User: This site on 5-hydroxyisourate hydrolase from Braconidae mixes nonpolar side chains with small polar residues and exposed backbone, spread over strands and loops. How can a 76-residue helical minibinder cover the greasy parts while satisfying the polar groups it takes away from water?

The target sequence: MNKPHISTHILDTSLGNPVPDVSIKLYKYYKTTWSFISESKTLSNGRCEDLLQVANETLTADRYKLVFEVKKYFDSTNTNSLYPEIDVIIEIKNADQNYHLPLLLNPYGYSTYRGS

The starting binder: SRAETRRLARLANDIARRLDALGRAVAGGNEAWLREFQRGLAAFQDLARNGEMDRETVYHMARFLLQFTEDHRRSQ

Here is the predicted structure of the unmutated complex.
């Protein structure tokens, strides 16, 4: 295992499939604003394994925001959805750990949590 | 591992059967709600069977579906 990282996995809980090709933007809170860190896309299995590596950044004990740009996915399945995007704000206090943040997604609801 | 996937699929099936019984008990004649809930159960089972969920995700989704029944019960 390498550097501490942030990962995610998007699952469609209405259709029972992973959600590929969703853009995820990562921001870090700095002086009252959100500073852009990286942009990644979920793989065919719905996973994005390291949001920091694509920008060659190191995890720090800071407040981060993940922006899941899910509109394209719902448009591609001709599905009306409440969400053009979903923002998840976390505060990392231990920068020496991995943070896996699955997103369970349907058109009118979502859930996220710290996984393993 | 395929063994872990089969074990999680069995767990998801057991959970889904219990949640289905609860959903039917709280449906209160609301057939549209019951249909949506049962689609969620089917999606849960499919994700587990296809190896898309680890153990923590199985329990988290089970809790999410349980909350769906609780929210419905309270709205009645």
């Amino acid at each position: 295992m390498n550097k501490p990282h942030i990962s995610t996995h998007i699952l469609d809980t209405s259709l029972g499939n992973p959600v590929p090709d969703v853009s995820i933007k990562l921001y870090k809170y700095y002086k009252t604003t959100w500073s852009f860190i990286s942009e990644s896309k979920t793989l065919s299995n719905g996973r994005c394994e390291d949001l920091l590596q694509v920008a060659n950044e190191t995890l720090t004990a800071d407040r981060y925001k993940l922006v899941f740009e899910v509109k394209k996915y719902f448009d591609s399945t001709n599905t009306n959805s409440l969400y053009p995007e979903i923002d998840v704000i976390i505060e990392i206090k231990n920068a020496d750990q991995n943070y896996h943040l699955p997103l369970l997604l349907n058109p009118y609801g979502y859930s996220t949590y710290r996984g393993s | 591992s395929r063994a872990e996937t089969r074990r999680l699929a069995r767990l998801a099936n057991d959970i889904a059967r219990r949640l289905d019984a609860l959903g039917r008990a709280v449906a209160g004649g609301n057939e549209a709600w019951l249909r949506e809930f049962q689609r969620g159960l089917a999606a849960f089972q499919d994700l587990a069977r296809n190896g898309e969920m680890d153990r923590e995700t199985v329990y988290h989704m089970a809790r999410f579906l349980l909350q769906f029944t609780e929210d419905h019960r309270r709205s009645q």

Reply: Comparing each variant with the parent sequence, the best design so far, shows which chemistry suits each position. All structures and binding effects here are computed, and none has been checked by experiment.

User: The first round is H60F, on binder helix 3. The starting design has no reliable placement on the target, so His60 has no assignable contacts. Describe the predicted binding consequence.

Reply: None. The placement stays uncertain with Phe60, leaving no contacts to interpret, and the parent sequence stands.

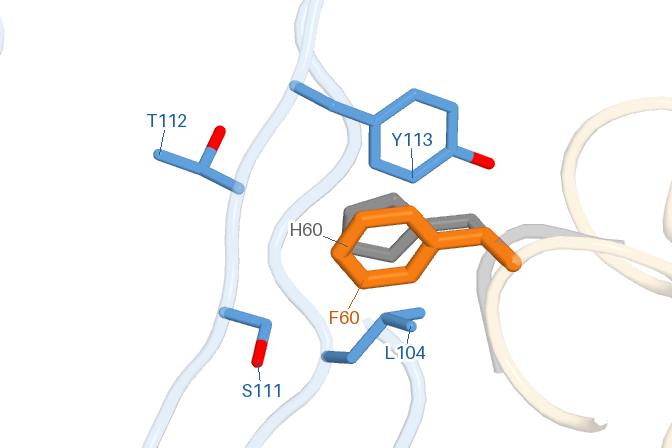
H60F, with the old side chain in gray, the new one in orange, and target Leu104, Ser111, Thr112 and Tyr113 in blue. Throughout, dashed lines are the polar contacts of just the one model drawn; some don't hold up in repeat predictions, and the text doesn't count them.

User: Asp46, on binder helix 2, likewise has no assignable partners. In which direction does D46K push binding?

Reply: Sharply upward, in the prediction. The binder now adopts a defined pose, with Lys46 hydrogen bonding to the backbone of target Leu15 and resting against Gly16. A long side chain ending in a donor probably suits backbone carbonyls that a short carboxylate cannot satisfy. D46K joins the parent sequence.

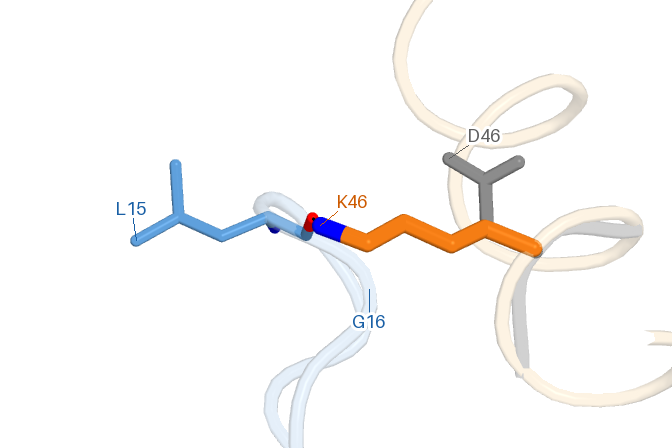
D46K beside target Leu15 and Gly16.

User: Glu52, in a binder loop, lies against target Pro18. Quick sanity check on E52I: gain, loss, or wash?

Reply: A predicted loss. Ile52 keeps target Pro18 and also reaches Leu11, so the contacts do not explain the decline. Its beta-branched shape may sit poorly in this loop.

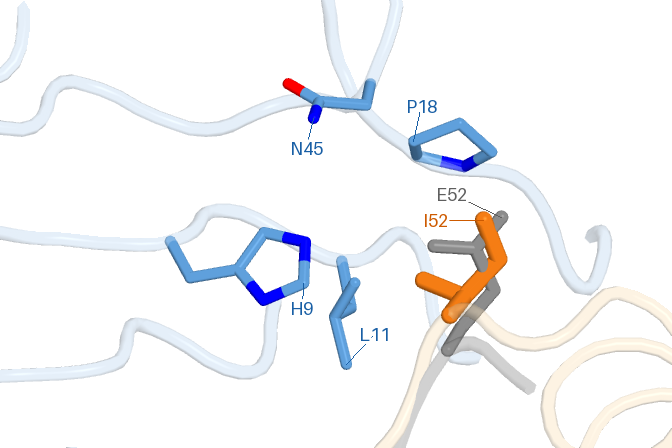
E52I with target His9, Leu11, Pro18 and Asn45.

User: Binder His60 now leans on target Tyr113. Does H60K reduce affinity?

Reply: Yes, modelled affinity decreases. Lys60 still meets that tyrosine, but a flexible, charged chain probably matches its ring less well than a flat imidazole does.

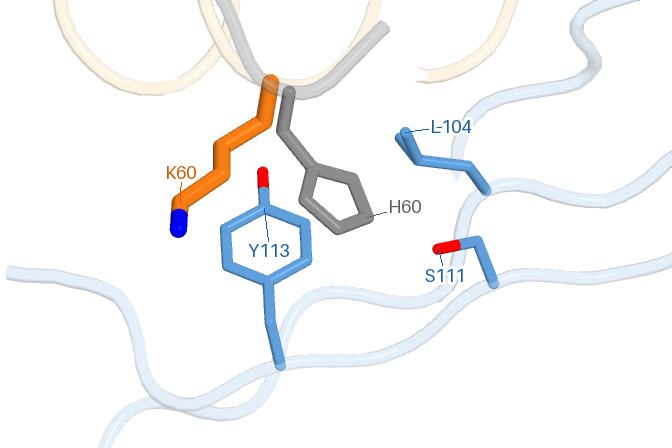
H60K with target Leu104, Ser111 and Tyr113.

User: Glu56, on binder helix 3, contacts target Tyr113 and Gly115 and hydrogen bonds to the backbone and side chain of Ser116. What is a verdict on the expected effect of E56Y?

Reply: Decline. Tyr56 merely rests against target Ser116. Binder Asp54 picks up a hydrogen bond to that serine, which apparently cannot replace the glutamate's polar network.

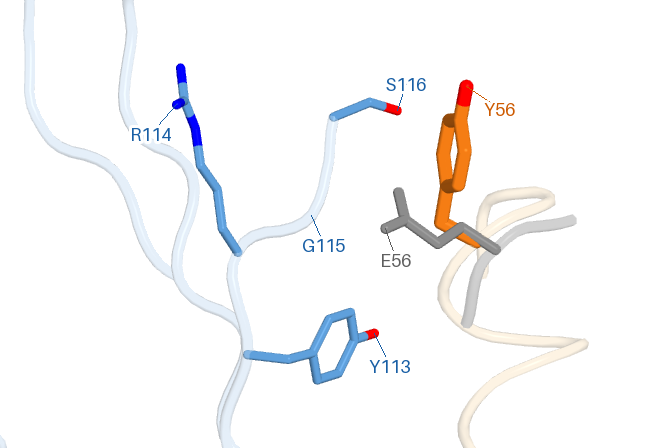
E56Y with target Tyr113, Arg114, Gly115 and Ser116.

User: On binder helix 3, His60 contacts target Tyr113 and Met61 contacts target Thr13. Which way does H60L/M61S push binding?

Reply: Downward, as modelled. Leu60 retains the tyrosine contact, while Ser61 loses target Thr13 and only grazes Leu104. Lost nonpolar bulk at position 61 is a plausible cause, though either mutation could contribute.

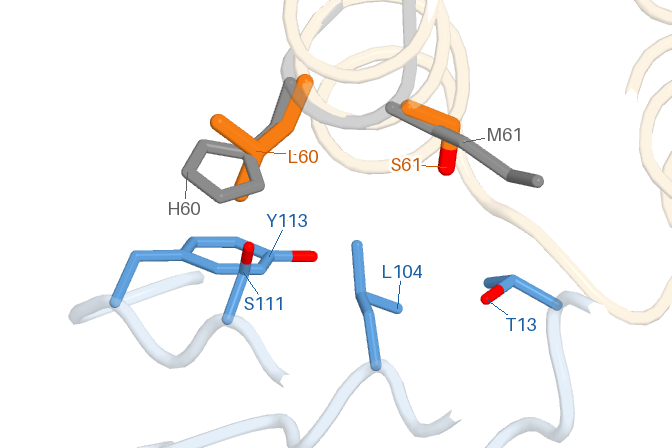
H60L/M61S with target Thr13, Leu104, Ser111 and Tyr113.

User: Glu36, on binder helix 2, has no lasting contact with the target. Is E36I a gain, loss, or wash?

Reply: A computed wash. Ile36 does not engage the target either, which probably explains why such a different side chain is tolerated. The parent sequence keeps Glu36.

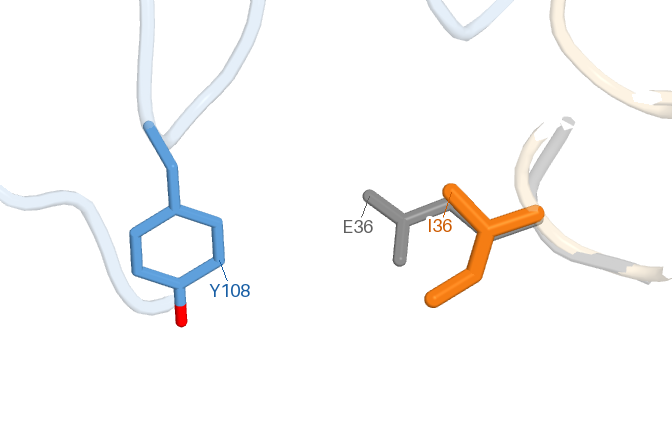
E36I with target Tyr108.

User: Ala43, on binder helix 2, sits against target Ser14. Does A43S reduce affinity?

Reply: Yes, predicted affinity falls. Ser43 hydrogen bonds to the backbone of target Thr13 and Ser14, and binder Phe64 settles against target Ser111. The new bonds may not repay the cost of stripping water from a hydroxyl, and serine also favors a helix less than alanine does.

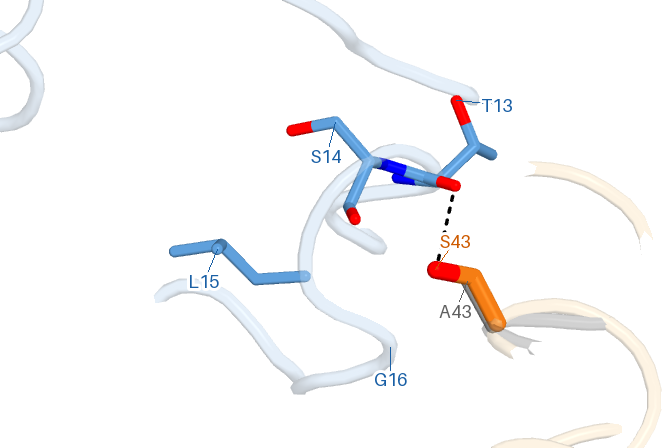
A43S with target Thr13, Ser14, Leu15 and Gly16.

User: M61D replaces the binder methionine that rests on target Thr13. Describe the consequence briefly.

Reply: A steep predicted decline. The binder no longer docks in a dependable way. Aspartate probably puts a poorly compensated charge where the interface needs nonpolar packing.

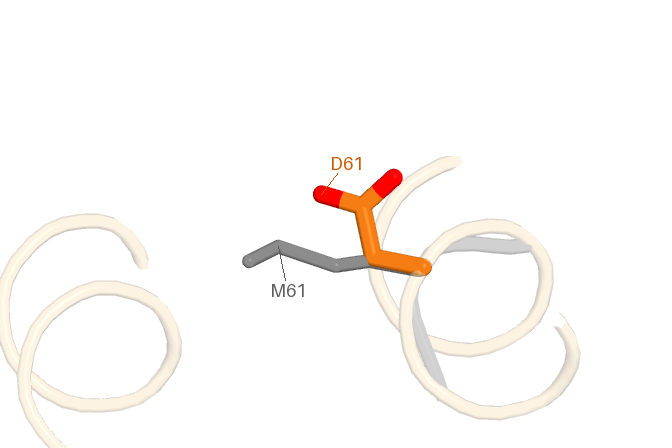
M61D, with the old binder laid onto the new pose and no target residue close enough to be drawn.

User: Asp54, in the binder loop, just brushes target Ser116. In which direction does D54S push binding?

Reply: Downward, by prediction. Ser54 has no persistent target partner. So faint a contact hardly explains the loss; aspartate may instead help organize the turn into helix 3.

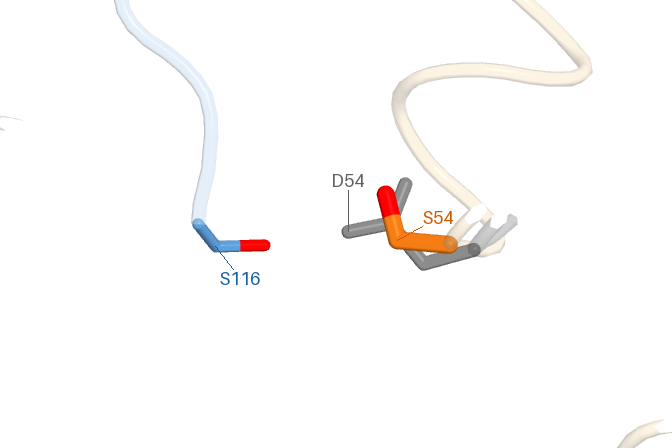
D54S with target Ser116.

User: Back to binder Met61 and its contact with target Thr13. Quick check on M61R: gain, loss, or wash?

Reply: A modelled loss. Arg61 reaches both target Thr13 and Leu104. Its hydrocarbon stem may partly stand in for methionine, which would explain why it fares better than aspartate, but its charge probably remains costly here.

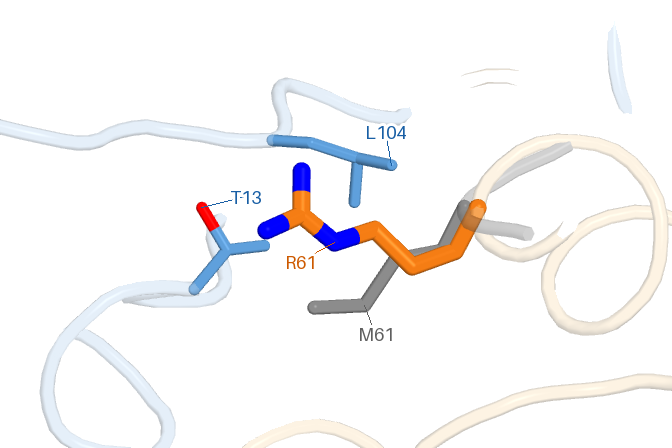
M61R with target Thr13 and Leu104.

User: Binder Ala43 meets target Ser14, and binder Asp54 skims target Ser116. Does A43T/D54T reduce affinity?

Reply: Yes, expected affinity drops greatly, and no trustworthy pose remains. A branched threonine could crowd position 43, and losing Asp54 could unsettle the loop. Serine is unfavorable at each position alone, but the shares of the two threonines cannot be separated.

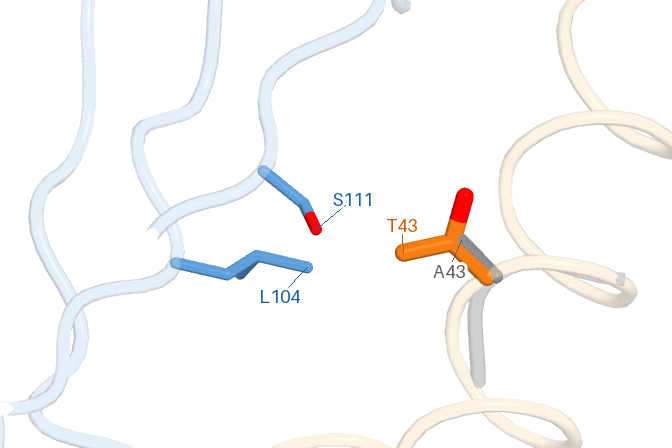
A43T with target Leu104 and Ser111, the old binder laid onto the new pose.

User: Binder Glu52 rests on target Pro18, and binder Met61 on target Thr13. Give a verdict on the predicted consequence of E52Y/M61L.

Reply: Improvement. Tyr52 stays on target Pro18, while Leu61 contacts target Thr13 and Leu104. Binder Leu47 also gains target Thr13, and binder Met53 gains target Leu11. Aromatic rings often pair well with proline, and leucine offers uncharged bulk, so either or both may help. The two mutations enter the parent sequence together.

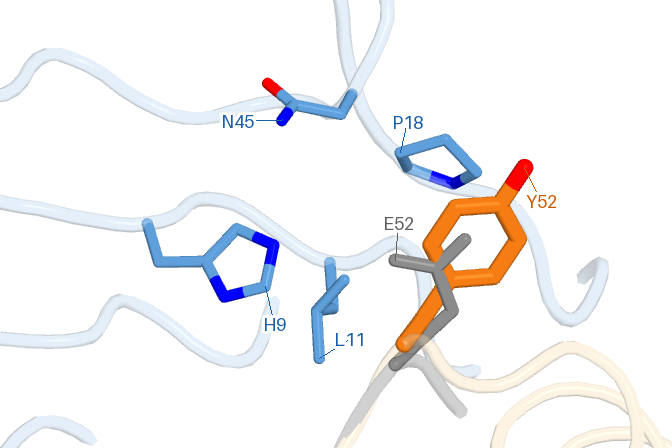
E52Y with target His9, Leu11, Pro18 and Asn45.

User: Binder Lys46 now hydrogen bonds to target Asn17 and the Leu15 backbone while touching Gly16. Binder Glu56 still bonds to target Ser116 and contacts Tyr113 and Gly115. Where does K46N/E56Q push binding?

Reply: Downward, in the model. Asn46 is left with a hydrogen bond to the backbone of target Gly16. Gln56 keeps the glutamate's contacts and adds a bond to the backbone of target Arg114, while binder Met53 loses target Leu11. Shorter reach at position 46 may be responsible, though removing either charge could matter.

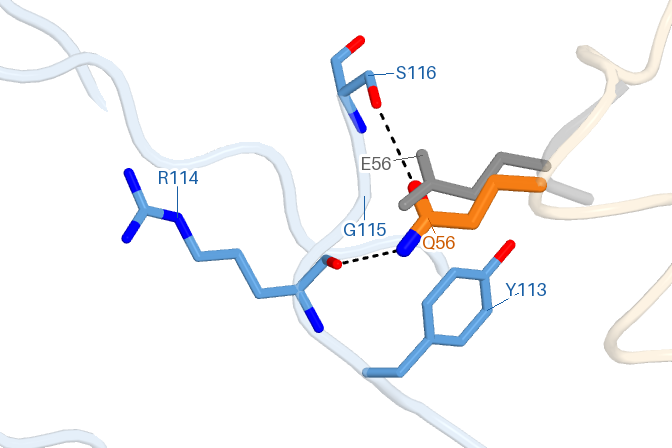
E56Q with target Tyr113, Arg114, Gly115 and Ser116.

User: A43M enlarges the binder alanine that faces target Ser14. Gain, loss, or wash?

Reply: A predicted loss. Met43 spreads over target Ser14, Leu15 and Gly16, and binder Arg39 bonds to the backbone of target Ser14. However, binder Glu56 shifts its packing from target Tyr113 to Ser116. The extra bulk may nudge the binder out of a better overall fit.

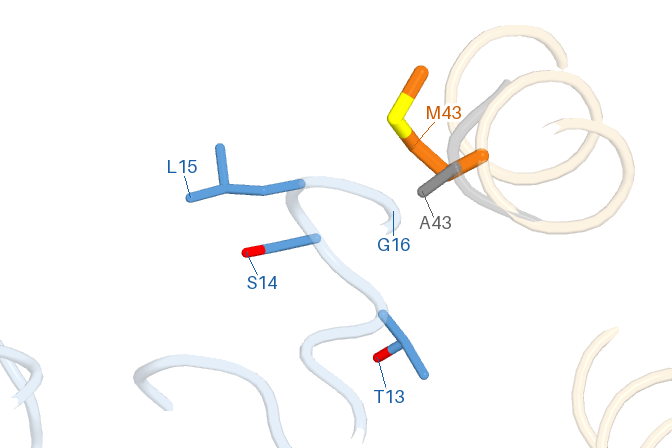
A43M with target Thr13, Ser14, Leu15 and Gly16.

User: Phe64, on binder helix 3, makes only glancing contact with target Ser111. Does F64V reduce affinity?

Reply: No, computed affinity increases. Val64 touches that serine just as lightly, so the contacts offer no explanation. Perhaps a smaller side chain lets its neighbors settle more comfortably. F64V is carried into the parent sequence.

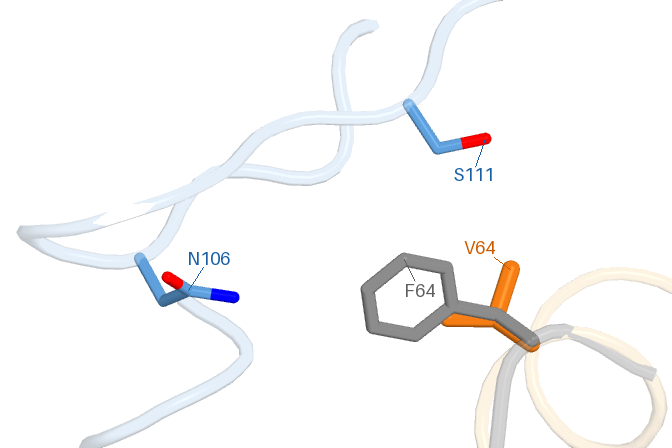
F64V with target Asn106 and Ser111.

User: A43G removes the binder methyl group that sits on target Ser14. Sum up the consequence.

Reply: A large predicted decline. Gly43 only skims target Thr13, Ser14 and Gly16. Glycine probably leaves a gap and loosens the helix. Together with the serine and methionine results, this suggests a snug space suited to alanine.

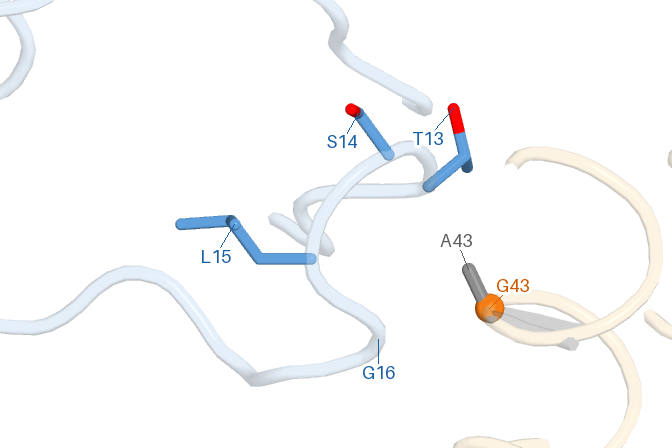
A43G with target Thr13, Ser14, Leu15 and Gly16.

User: Leu47, on binder helix 2, nestles among target Leu11, Thr13, Gly16 and Asn17. In which direction does L47Y push binding?

Reply: Far downward, as predicted. The complex loses its well-defined arrangement. Tyrosine's rigid ring and hydroxyl probably do not fit the space that leucine fills.

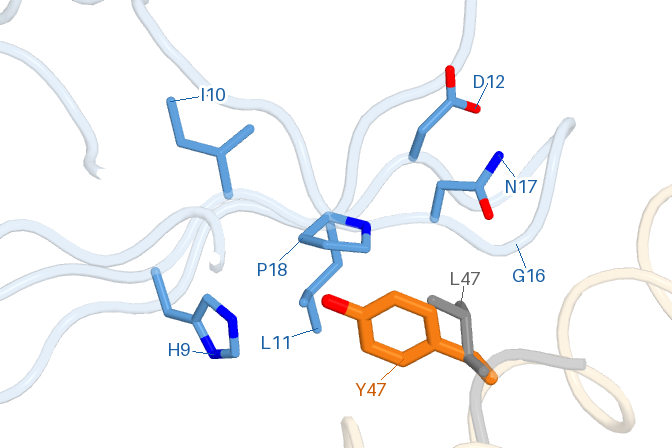
L47Y with target residues including Leu11, Gly16, Asn17 and Pro18.

User: Binder Met53, in the loop, covers target Leu11, and binder Leu61 lies against target Thr13 and Leu104. Is M53R/L61Q a gain, loss, or wash?

Reply: A heavy modelled loss, with the binder's position too uncertain to assign contacts. Both mutations put polar groups where nonpolar side chains cover target leucines. That is a likely cause, although neither mutation can be singled out.

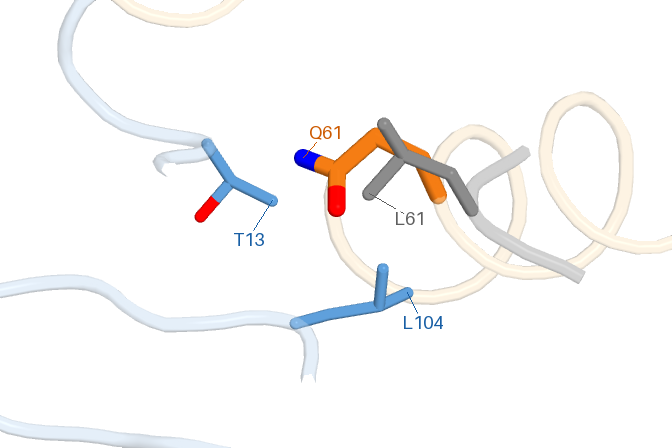
L61Q with target Thr13 and Leu104.

User: Which design ranks highest overall?

Reply: D46K/E52Y/M61L/F64V, which has a confidently modelled interface and is predicted to bind far better than the start.

Its sequence: SRAETRRLARLANDIARRLDALGRAVAGGNEAWLREFQRGLAAFQKLARNGYMDRETVYHLARVLLQFTEDHRRSQ

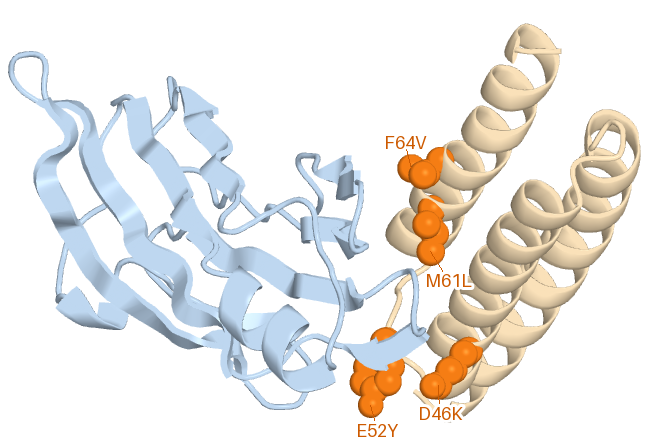
The whole final complex, with the target in pale blue, the binder in pale orange, and side chains that differ from the start as orange spheres.

User: What does this target want from a binder?

Reply: The predictions favor closely fitted nonpolar side chains supported by hydrogen bonds. On binder helix 2, that means a small Ala43 against target Ser14 and an aliphatic Leu47 among target Leu11, Thr13, Gly16 and Asn17. A long donor, Lys46, reaches target Asn17 and the Leu15 backbone, and gives the largest predicted gain.

In the binder loop, Met53 covers target Leu11, Tyr52 lies on target Pro18, and Asp54 is worth keeping despite its scant contact. On helix 3, Glu56 bonds to target Ser116, and Thr57 to target Tyr113. Binder His60 offers a polar ring that contacts target Leu104 and Tyr113 and bonds to Ser111. Binder Leu61 supplies uncharged bulk against target Thr13 and Leu104, though its benefit is seen only together with binder Tyr52. At position 64, valine is preferred to phenylalanine.

In the binder, the predictions argue against shrinking, enlarging or adding polarity to Ala43, and against tyrosine at 47 or 56, isoleucine at 52, lysine at 60 and charge at 61. Extra contacts alone are a poor guide, since several variants add them and still rank lower. Side chains whose size and polarity match their own patch of the target fare best.